# Side-chain swaps in a minibinder against a Flavobacteriaceae sorting domain protein

The target is the secretion system C-terminal sorting domain-containing protein from Flavobacteriaceae.

Target sequence, possibly a single domain: MGLDNIYFSVSTLNTEIYNVKKNSILLSPNPSSDFIKISNLTKKEDYKIYNIIGAEIKKGPISNNQKLDISKLSKGIYVIKFENGNALKFIKK

Starting binder: SSEEEEEEERELREMLMITRRTKRYFRRMIRRSDDERAKYYKERLEILEEIEEIILEELEEVEAQQ

Backbone model:
């Protein structure tokens, strides 16, 4: 949902201004080997990780800046999706 | 180095082929399935469409580096 929304300057009078839509939930490192860390999460969210055949291979809750262990995943490309509809890609090496 | 980029490109192309083959399989299964199973395959197909876009973007980046 709407992860490509253009941010705009709105009037400074409500919390939506401070919630300038950052399509910038961030994943680091990428490529990664042992863990990924998700930054700029505004609240604890449930995630799901999918492999290149669309199979869900891992899920759980995640908090801002929490390291998520991916050391047991096979090398490849993955997508992590969150409750809010945002998705990020990462490369496991 | 360029050897690493060539290997990455080959891996990405292999992943793309696997993803596309899997999408074709899911489309076929949707046609052959009752409503509940078709819903399952449709959900997976949507995820594969996102994955394919990501692979294509990565391929463009690797090719632009060459």
């Amino acid at each position: 949902m709407g992860l490509d929304n253009i941010y705009f300057s709105v009037s400074t009078l409500n919390t939506e201004i401070y919630n300038v839509k950052k399509n910038s939930i961030l994943l680091s490192p990428n490529p990664s080997s042992d863990f990924i860390k998700i930054s700029n999460l505004t609240k604890k969210e449930d995630y799901k990780i999918y492999n290149i055949i669309g199979a869900e291979i891992k899920k759980g809750p995640i908090s801002n800046n929490q390291k998520l262990d991916i050391s047991k995943l096979s090398k490849g490309i993955y997508v992590i999706k969150f409750e809010n509809g945002n998705a990020l890609k990462f490369i496991k090496k | 180095s360029s050897e690493e980029e060539e290997e990455e490109e080959r891996e990405l192309r292999e992943m793309l082929m696997i993803t596309r083959r899997t999408k074709r399989y899911f489309r076929r299964m949707i046609r052959r399935s009752d409503d509940e199973r078709a819903k399952y395959y449709k959900e997976r197909l949507e995820i594969l469409e996102e994955i394919e876009e990501i692979i294509l973007e990565e391929l463009e980046e690797v090719e632009a580096q060459q």

All structures and binding effects described here are computed predictions, and none has been measured.

## R44E and I51L

What happens when the binder's second helix takes R44E and I51L?

The mutant ranks far lower than the starting design, which is the first baseline. There, R44 hydrogen-bonds to the backbone of target I53 and G54, while I51 rests against target I52 and V79. The mutant cannot be placed reliably, so its contacts are unknown.

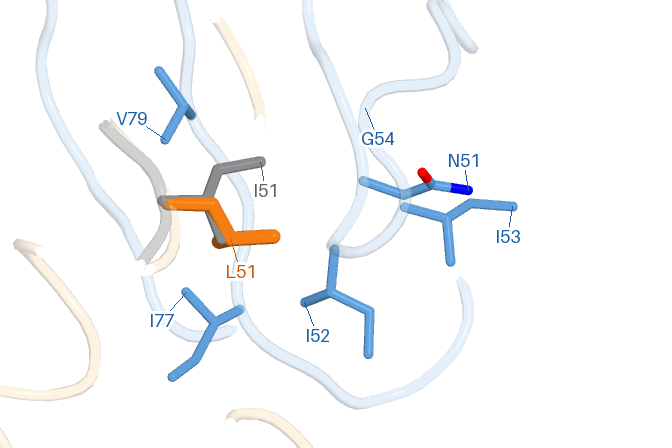
I51L, overlaid on the earlier pose near target I52 and V79, with the old side chain gray, the new one orange and target residues blue. The close-ups each come from a single predicted structure, whose polar contacts are dashed; the text counts only contacts that most of the models share.

## I51H and I54V

How does the binder fare with I51H and I54V?

It is predicted to bind far worse, and its pose is uncertain. Histidine brings a polar ring to a position facing nonpolar target I52 and V79, and valine shortens the side chain lying against target K89. Either could be costly.

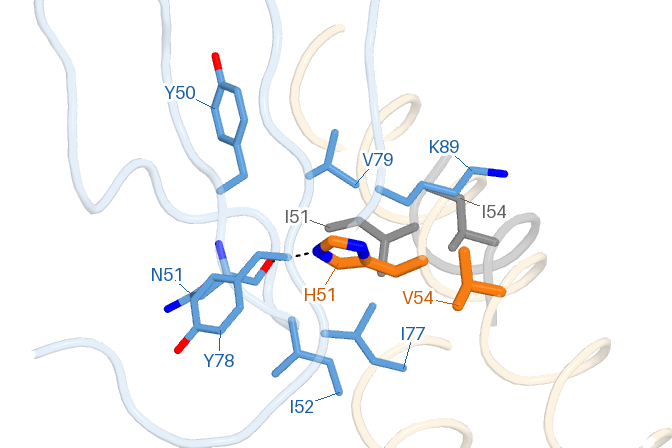
I51H and I54V beside target I52, V79 and K89.

## I18H and L48G

What comes of pairing I18H with L48G?

The pair is expected to hurt greatly. In the baseline, I18 meets target I52, and L48 covers target I53 and G54. No dependable pose emerges, but glycine presumably removes that cover and may loosen the helix.

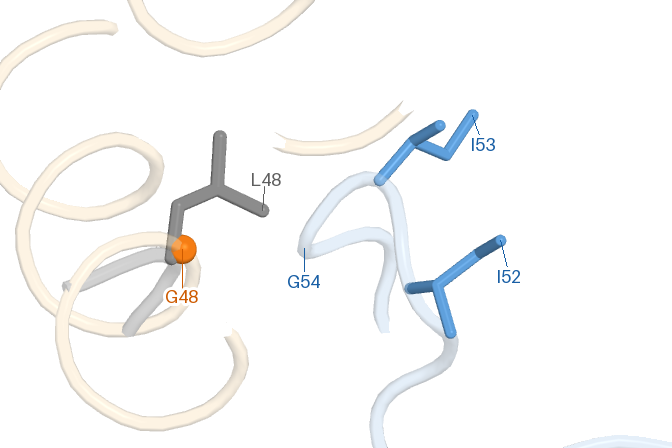
L48G, superimposed on the earlier pose, with target I52, I53 and G54.

## I18M and I47T

Do I18M and I47T make a difference?

The mutant underperforms in silico, with no clear placement. The original isoleucines touch target I52 and Y50, respectively. Flexible methionine and small, polar threonine may match these surfaces less well.

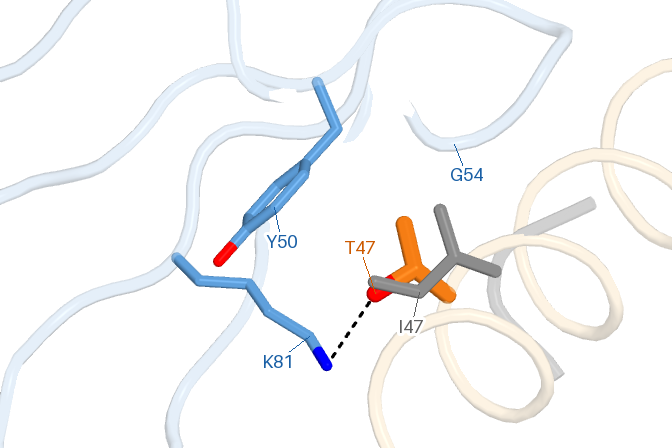
I47T near target Y50, G54 and K81.

## E11S and L48F

Where do E11S and L48F leave the design?

It is far inferior by the score, and its pose is unresolved. Serine cannot keep the salt bridge from binder E11 to target K75, and phenylalanine may be too bulky beside target I53 and G54.

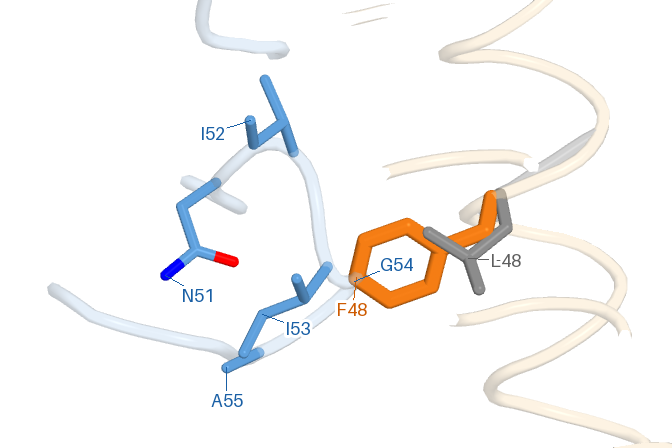
L48F, laid over the earlier pose, along target residues N51 to A55.

## I51L and E58R

What if I51L comes with E58R?

This mutant ranks far lower and lacks a trustworthy pose. Arginine puts a like charge where binder E58 pairs with target K89. Leucine stays nonpolar but branches differently from isoleucine, which might spoil the fit against target I52 and V79.

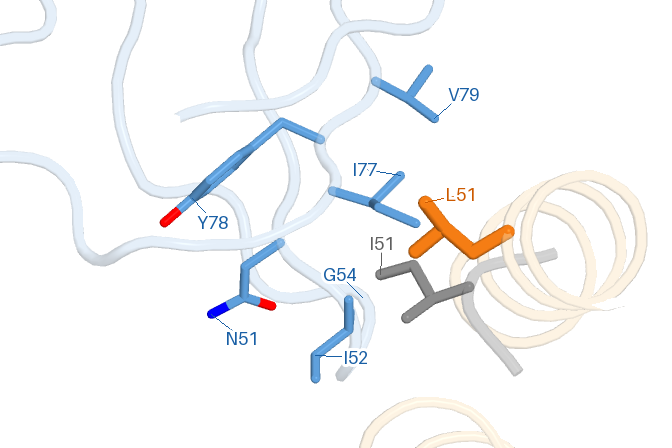
I51L among target I52, I77 and V79.

## F26V and I51Y

How do F26V and I51Y compare with the baseline?

They underperform by a wide margin in silico. Binder F26 only grazes target I53, so suspicion falls on fitting a large tyrosine against target I52 and V79, though there is no reliable pose to confirm it.

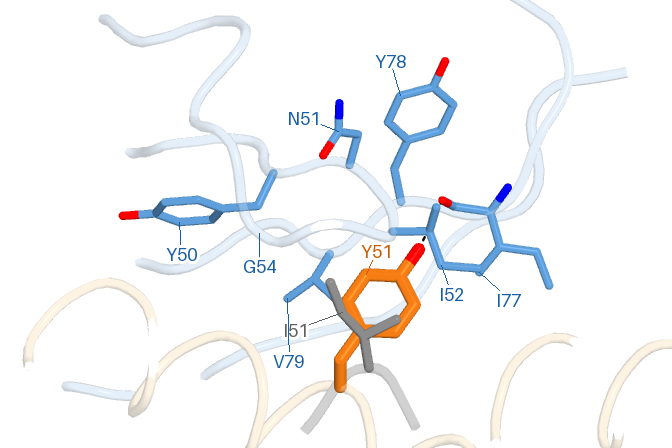
I51Y with target Y50, I52, I77 and V79.

## E11D and R44E

What is the effect of E11D with R44E?

Predicted binding is much worse, and the placement is uncertain. Aspartate keeps the charge but has less reach toward target K75. Glutamate cannot donate hydrogen bonds to the backbone of target I53 and G54 as arginine can.

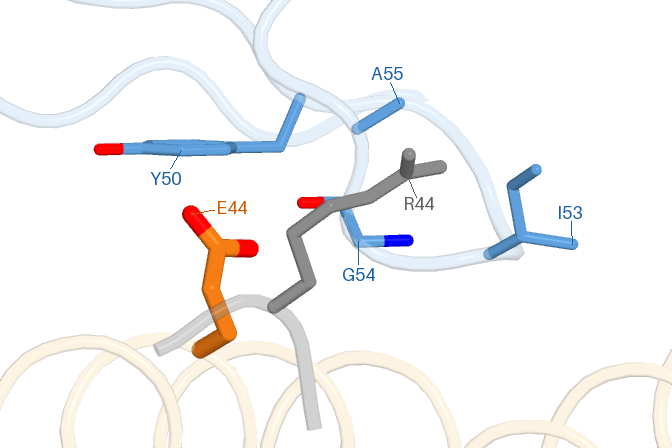
R44E next to target I53, G54 and A55.

## L12I and E58W

Do L12I and E58W shift the ranking?

It stays about level, so the starting design remains the baseline. Tryptophan trades the salt bridge to target K89 for packing against target I77, K89 and I91, while binder position 12 loses a faint touch on target I77. Elsewhere, binder I54 gains target V79 and A87, but R44 loses target A55 and I51 loses target I52. The gains and losses may cancel.

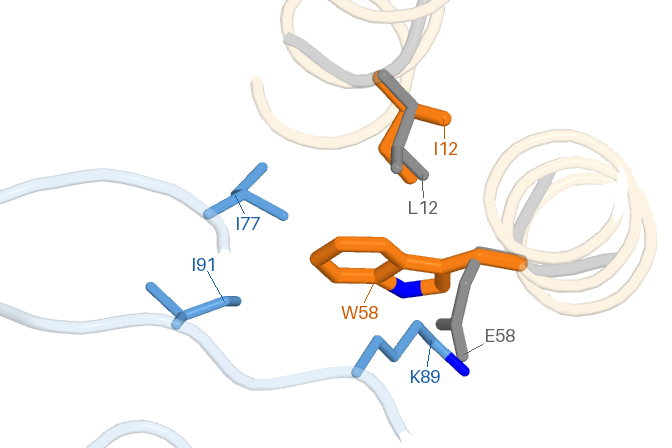
The E58W and L12I mutant, with the old binder overlaid on the new pose, near target I77, K89 and I91.

## R44K and E50M

What follows from R44K and E50M?

The mutant is predicted to bind better and becomes the baseline. Lysine keeps a hydrogen bond to the backbone of target G54, though not I53. Methionine gives up a salt bridge with target K81 to lie against target V79 and A87. Covering those nonpolar strand residues is a plausible benefit, but neither swap is tested alone.

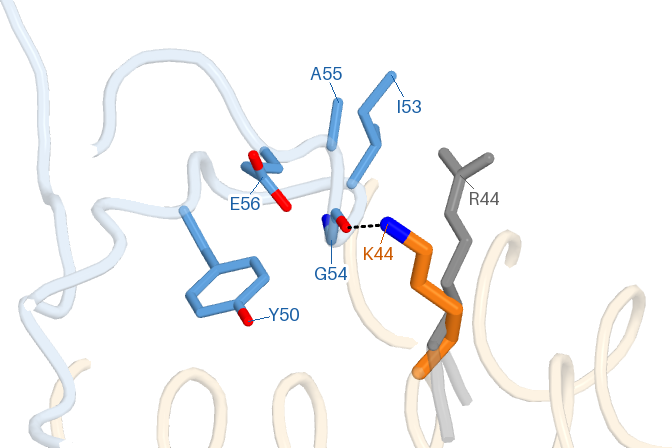
R44K beside target I53, G54 and A55.

## L48V and I51Q

How does this baseline respond to L48V and I51Q?

The result ranks far lower. The shorter valine only skims target I52, I53 and G54. Glutamine hydrogen-bonds to the backbone of target Y50 and N51 and touches target I52, I77 and V79, yet binder I18 and T19 both lose their hold on target I52. The new bonds apparently cannot offset a looser grip on this loop.

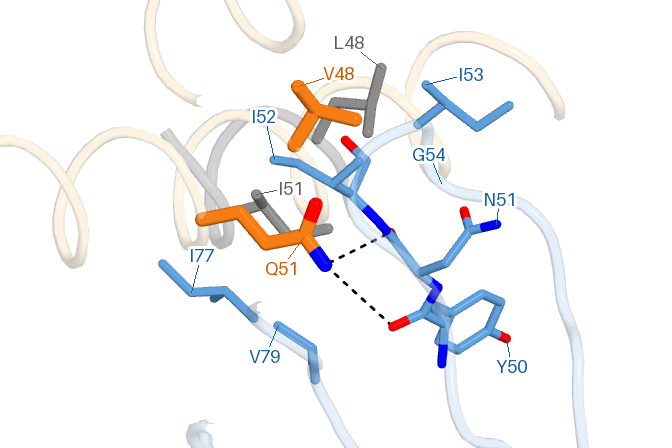
I51Q and L48V with target Y50 to G54, I77 and V79.

## T22A and F26Y

What do T22A and F26Y do in the first helix?

Together they outperform the baseline in silico, and both are carried forward. Alanine meets target I53 as threonine does, tyrosine brushes target G54 as well as I53, and binder K44 loses its packing against target G54. These small changes do not explain the gain.

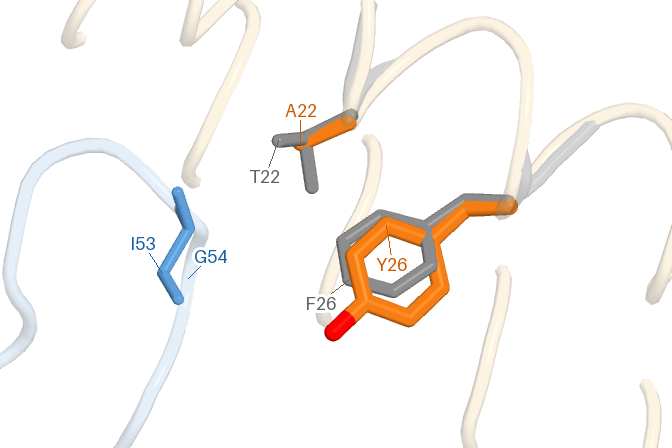
T22A and F26Y by target I53 and G54, with the old binder superimposed on the new pose.

## I54L and E58Q

Where does a mutant with I54L and E58Q rank?

It ranks far higher and takes over as the baseline. Leucine keeps isoleucine's contacts with target I77 and K89 and adds F90 and I91. Position 58 leans on target I91 before and after. Binder I47, M50 and I51 also gain target V79, L88 and I77, respectively, suggesting that the pair seats the second helix more fully on the strands.

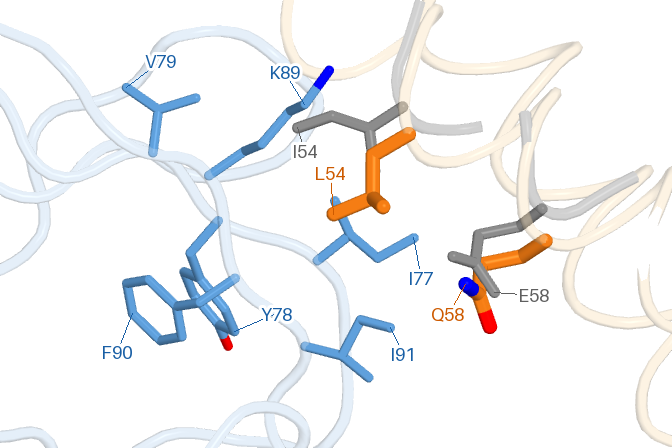
I54L and E58Q facing target I77, K89, F90 and I91.

## T19N and L48T

What changes with T19N and L48T?

These swaps are expected to hurt. Asparagine preserves the hydrogen bond to the backbone of target I52, but threonine at 48 holds target I53 without G54. Binder I47, M50 and I51 lose their newly gained contacts, perhaps because the helix shifts.

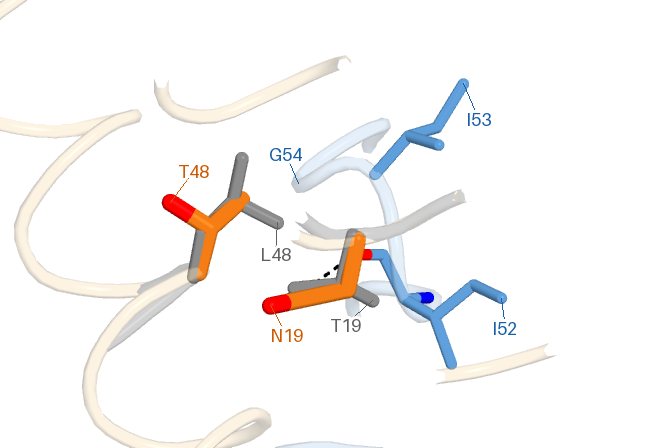
L48T and T19N near target I52, I53 and G54, with the old binder laid over the new pose.

## L48K and E53V

How do L48K and E53V turn out?

The mutant is far inferior by the score and has no credible placement. Lysine brings a charge to the nonpolar contact with target I53, and valine cannot form the salt bridge that binder E53 makes with target K89.

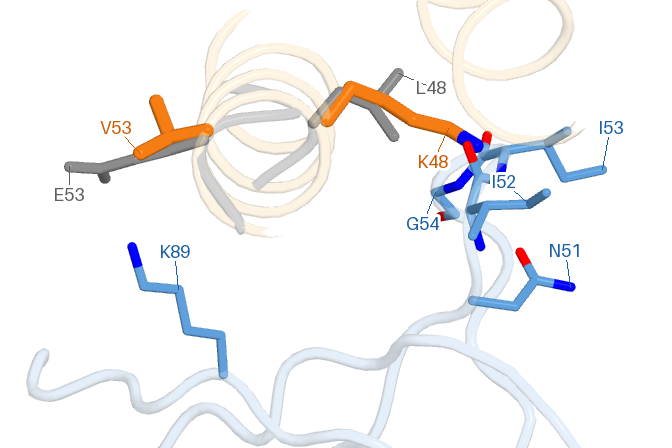
L48K and E53V, overlaid on the earlier pose, with target I53, G54 and K89.

## A22L and E53W

What about A22L together with E53W?

This design is predicted to bind much worse, with its pose in doubt. Leucine may crowd target I53 where alanine fits, and tryptophan removes the charge that pairs with target K89.

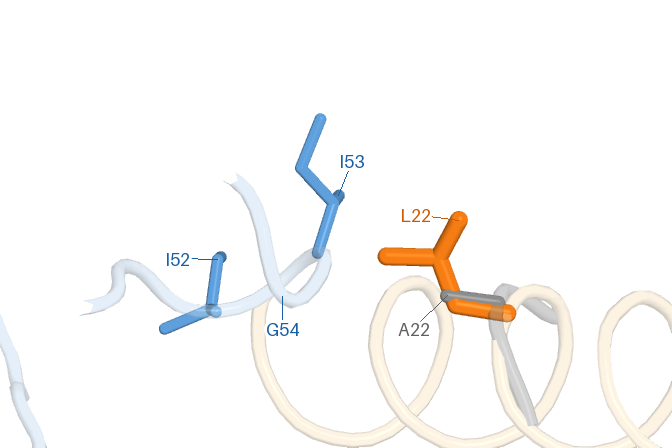
A22L, superimposed on the earlier pose, beside target I52, I53 and G54.

## L54Q and Q58N

Do L54Q and Q58N alter the prediction?

The mutant roughly ties with the baseline and is not kept. Glutamine at 54 still reaches target I77, K89 and I91 but not F90, and asparagine at 58 only grazes target I77 and I91. Neither leucine itself nor its contact with target F90 seems essential.

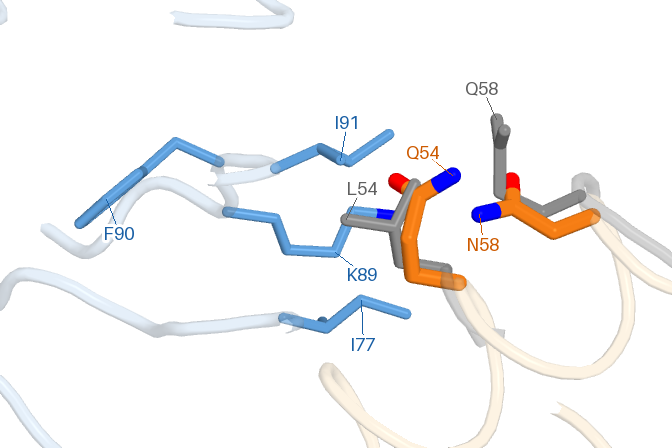
L54Q and Q58N with target I77, K89, F90 and I91.

## E11K and L48D

What results from E11K and L48D?

The mutant ranks lower. Lysine replaces the salt bridge to target K75 with a nearby like charge. Aspartate touches target I53 and hydrogen-bonds to the backbone of target G54, while binder M50 gains target K89. Repulsion, or the cost of partly burying an acid, may outweigh these additions.

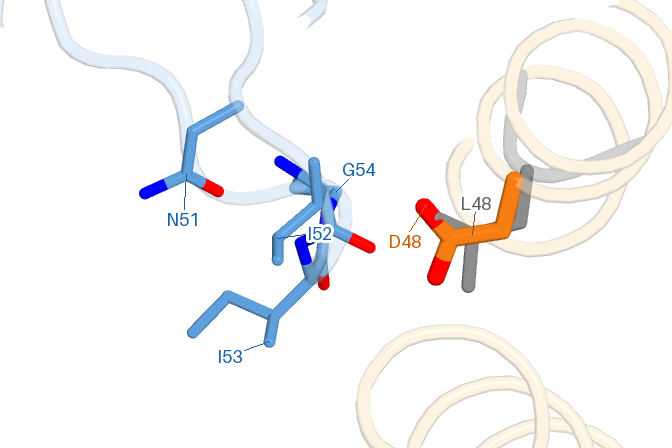
L48D alongside target N51, I52, I53 and G54.

## The design with T22A, F26Y, R44K, E50M, I54L and E58Q

The best design overall carries these six swaps, ranks far higher than the start and has a confidently predicted interface.

Final binder: SSEEEEEEERELREMLMITRRAKRYYRRMIRRSDDERAKYYKEKLEILEMIEELILEQLEEVEAQQ

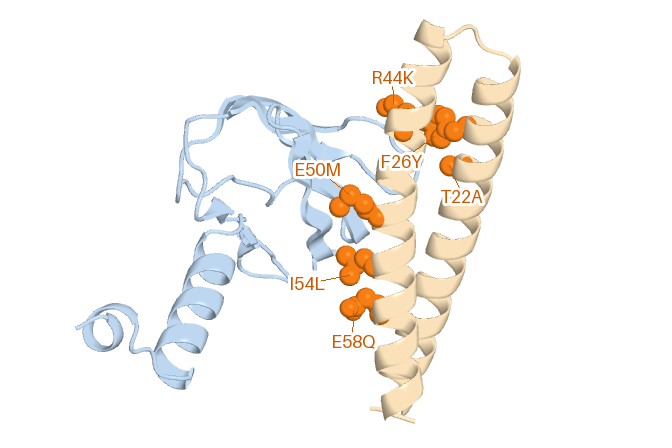
The whole final complex, with the target pale blue, the binder pale orange and side chains that differ from the start as orange spheres.

So what does this target want from a binder?

The predictions favor nonpolar cover for the target's I52 to G54 loop, supplied by binder M15, I18, a small A22, L48 and I51. They also favor hydrogen bonds to that loop's backbone, made in the final model by binder T19, Y26 and K44.

Along the target's strands, the favored binder has nonpolar I47, M50, I51, L54 and I55 over target Y50, I77, V79 and A87 to I91, with neutral Q58 alongside. Binder positions 54 and 58 tolerate some variety. Acidic residues complete the interface, with binder E11 pairing with target K75, and binder E53 and E57 with target K89.

Because swaps always come in pairs, lessons about single positions are inferences. Still, the predictions argue against replacing binder L48 or I51, since every such mutant ranks lower. They also disfavor an acid at binder position 44, a bulky residue at 22 and the loss of glutamate at 11 or 53.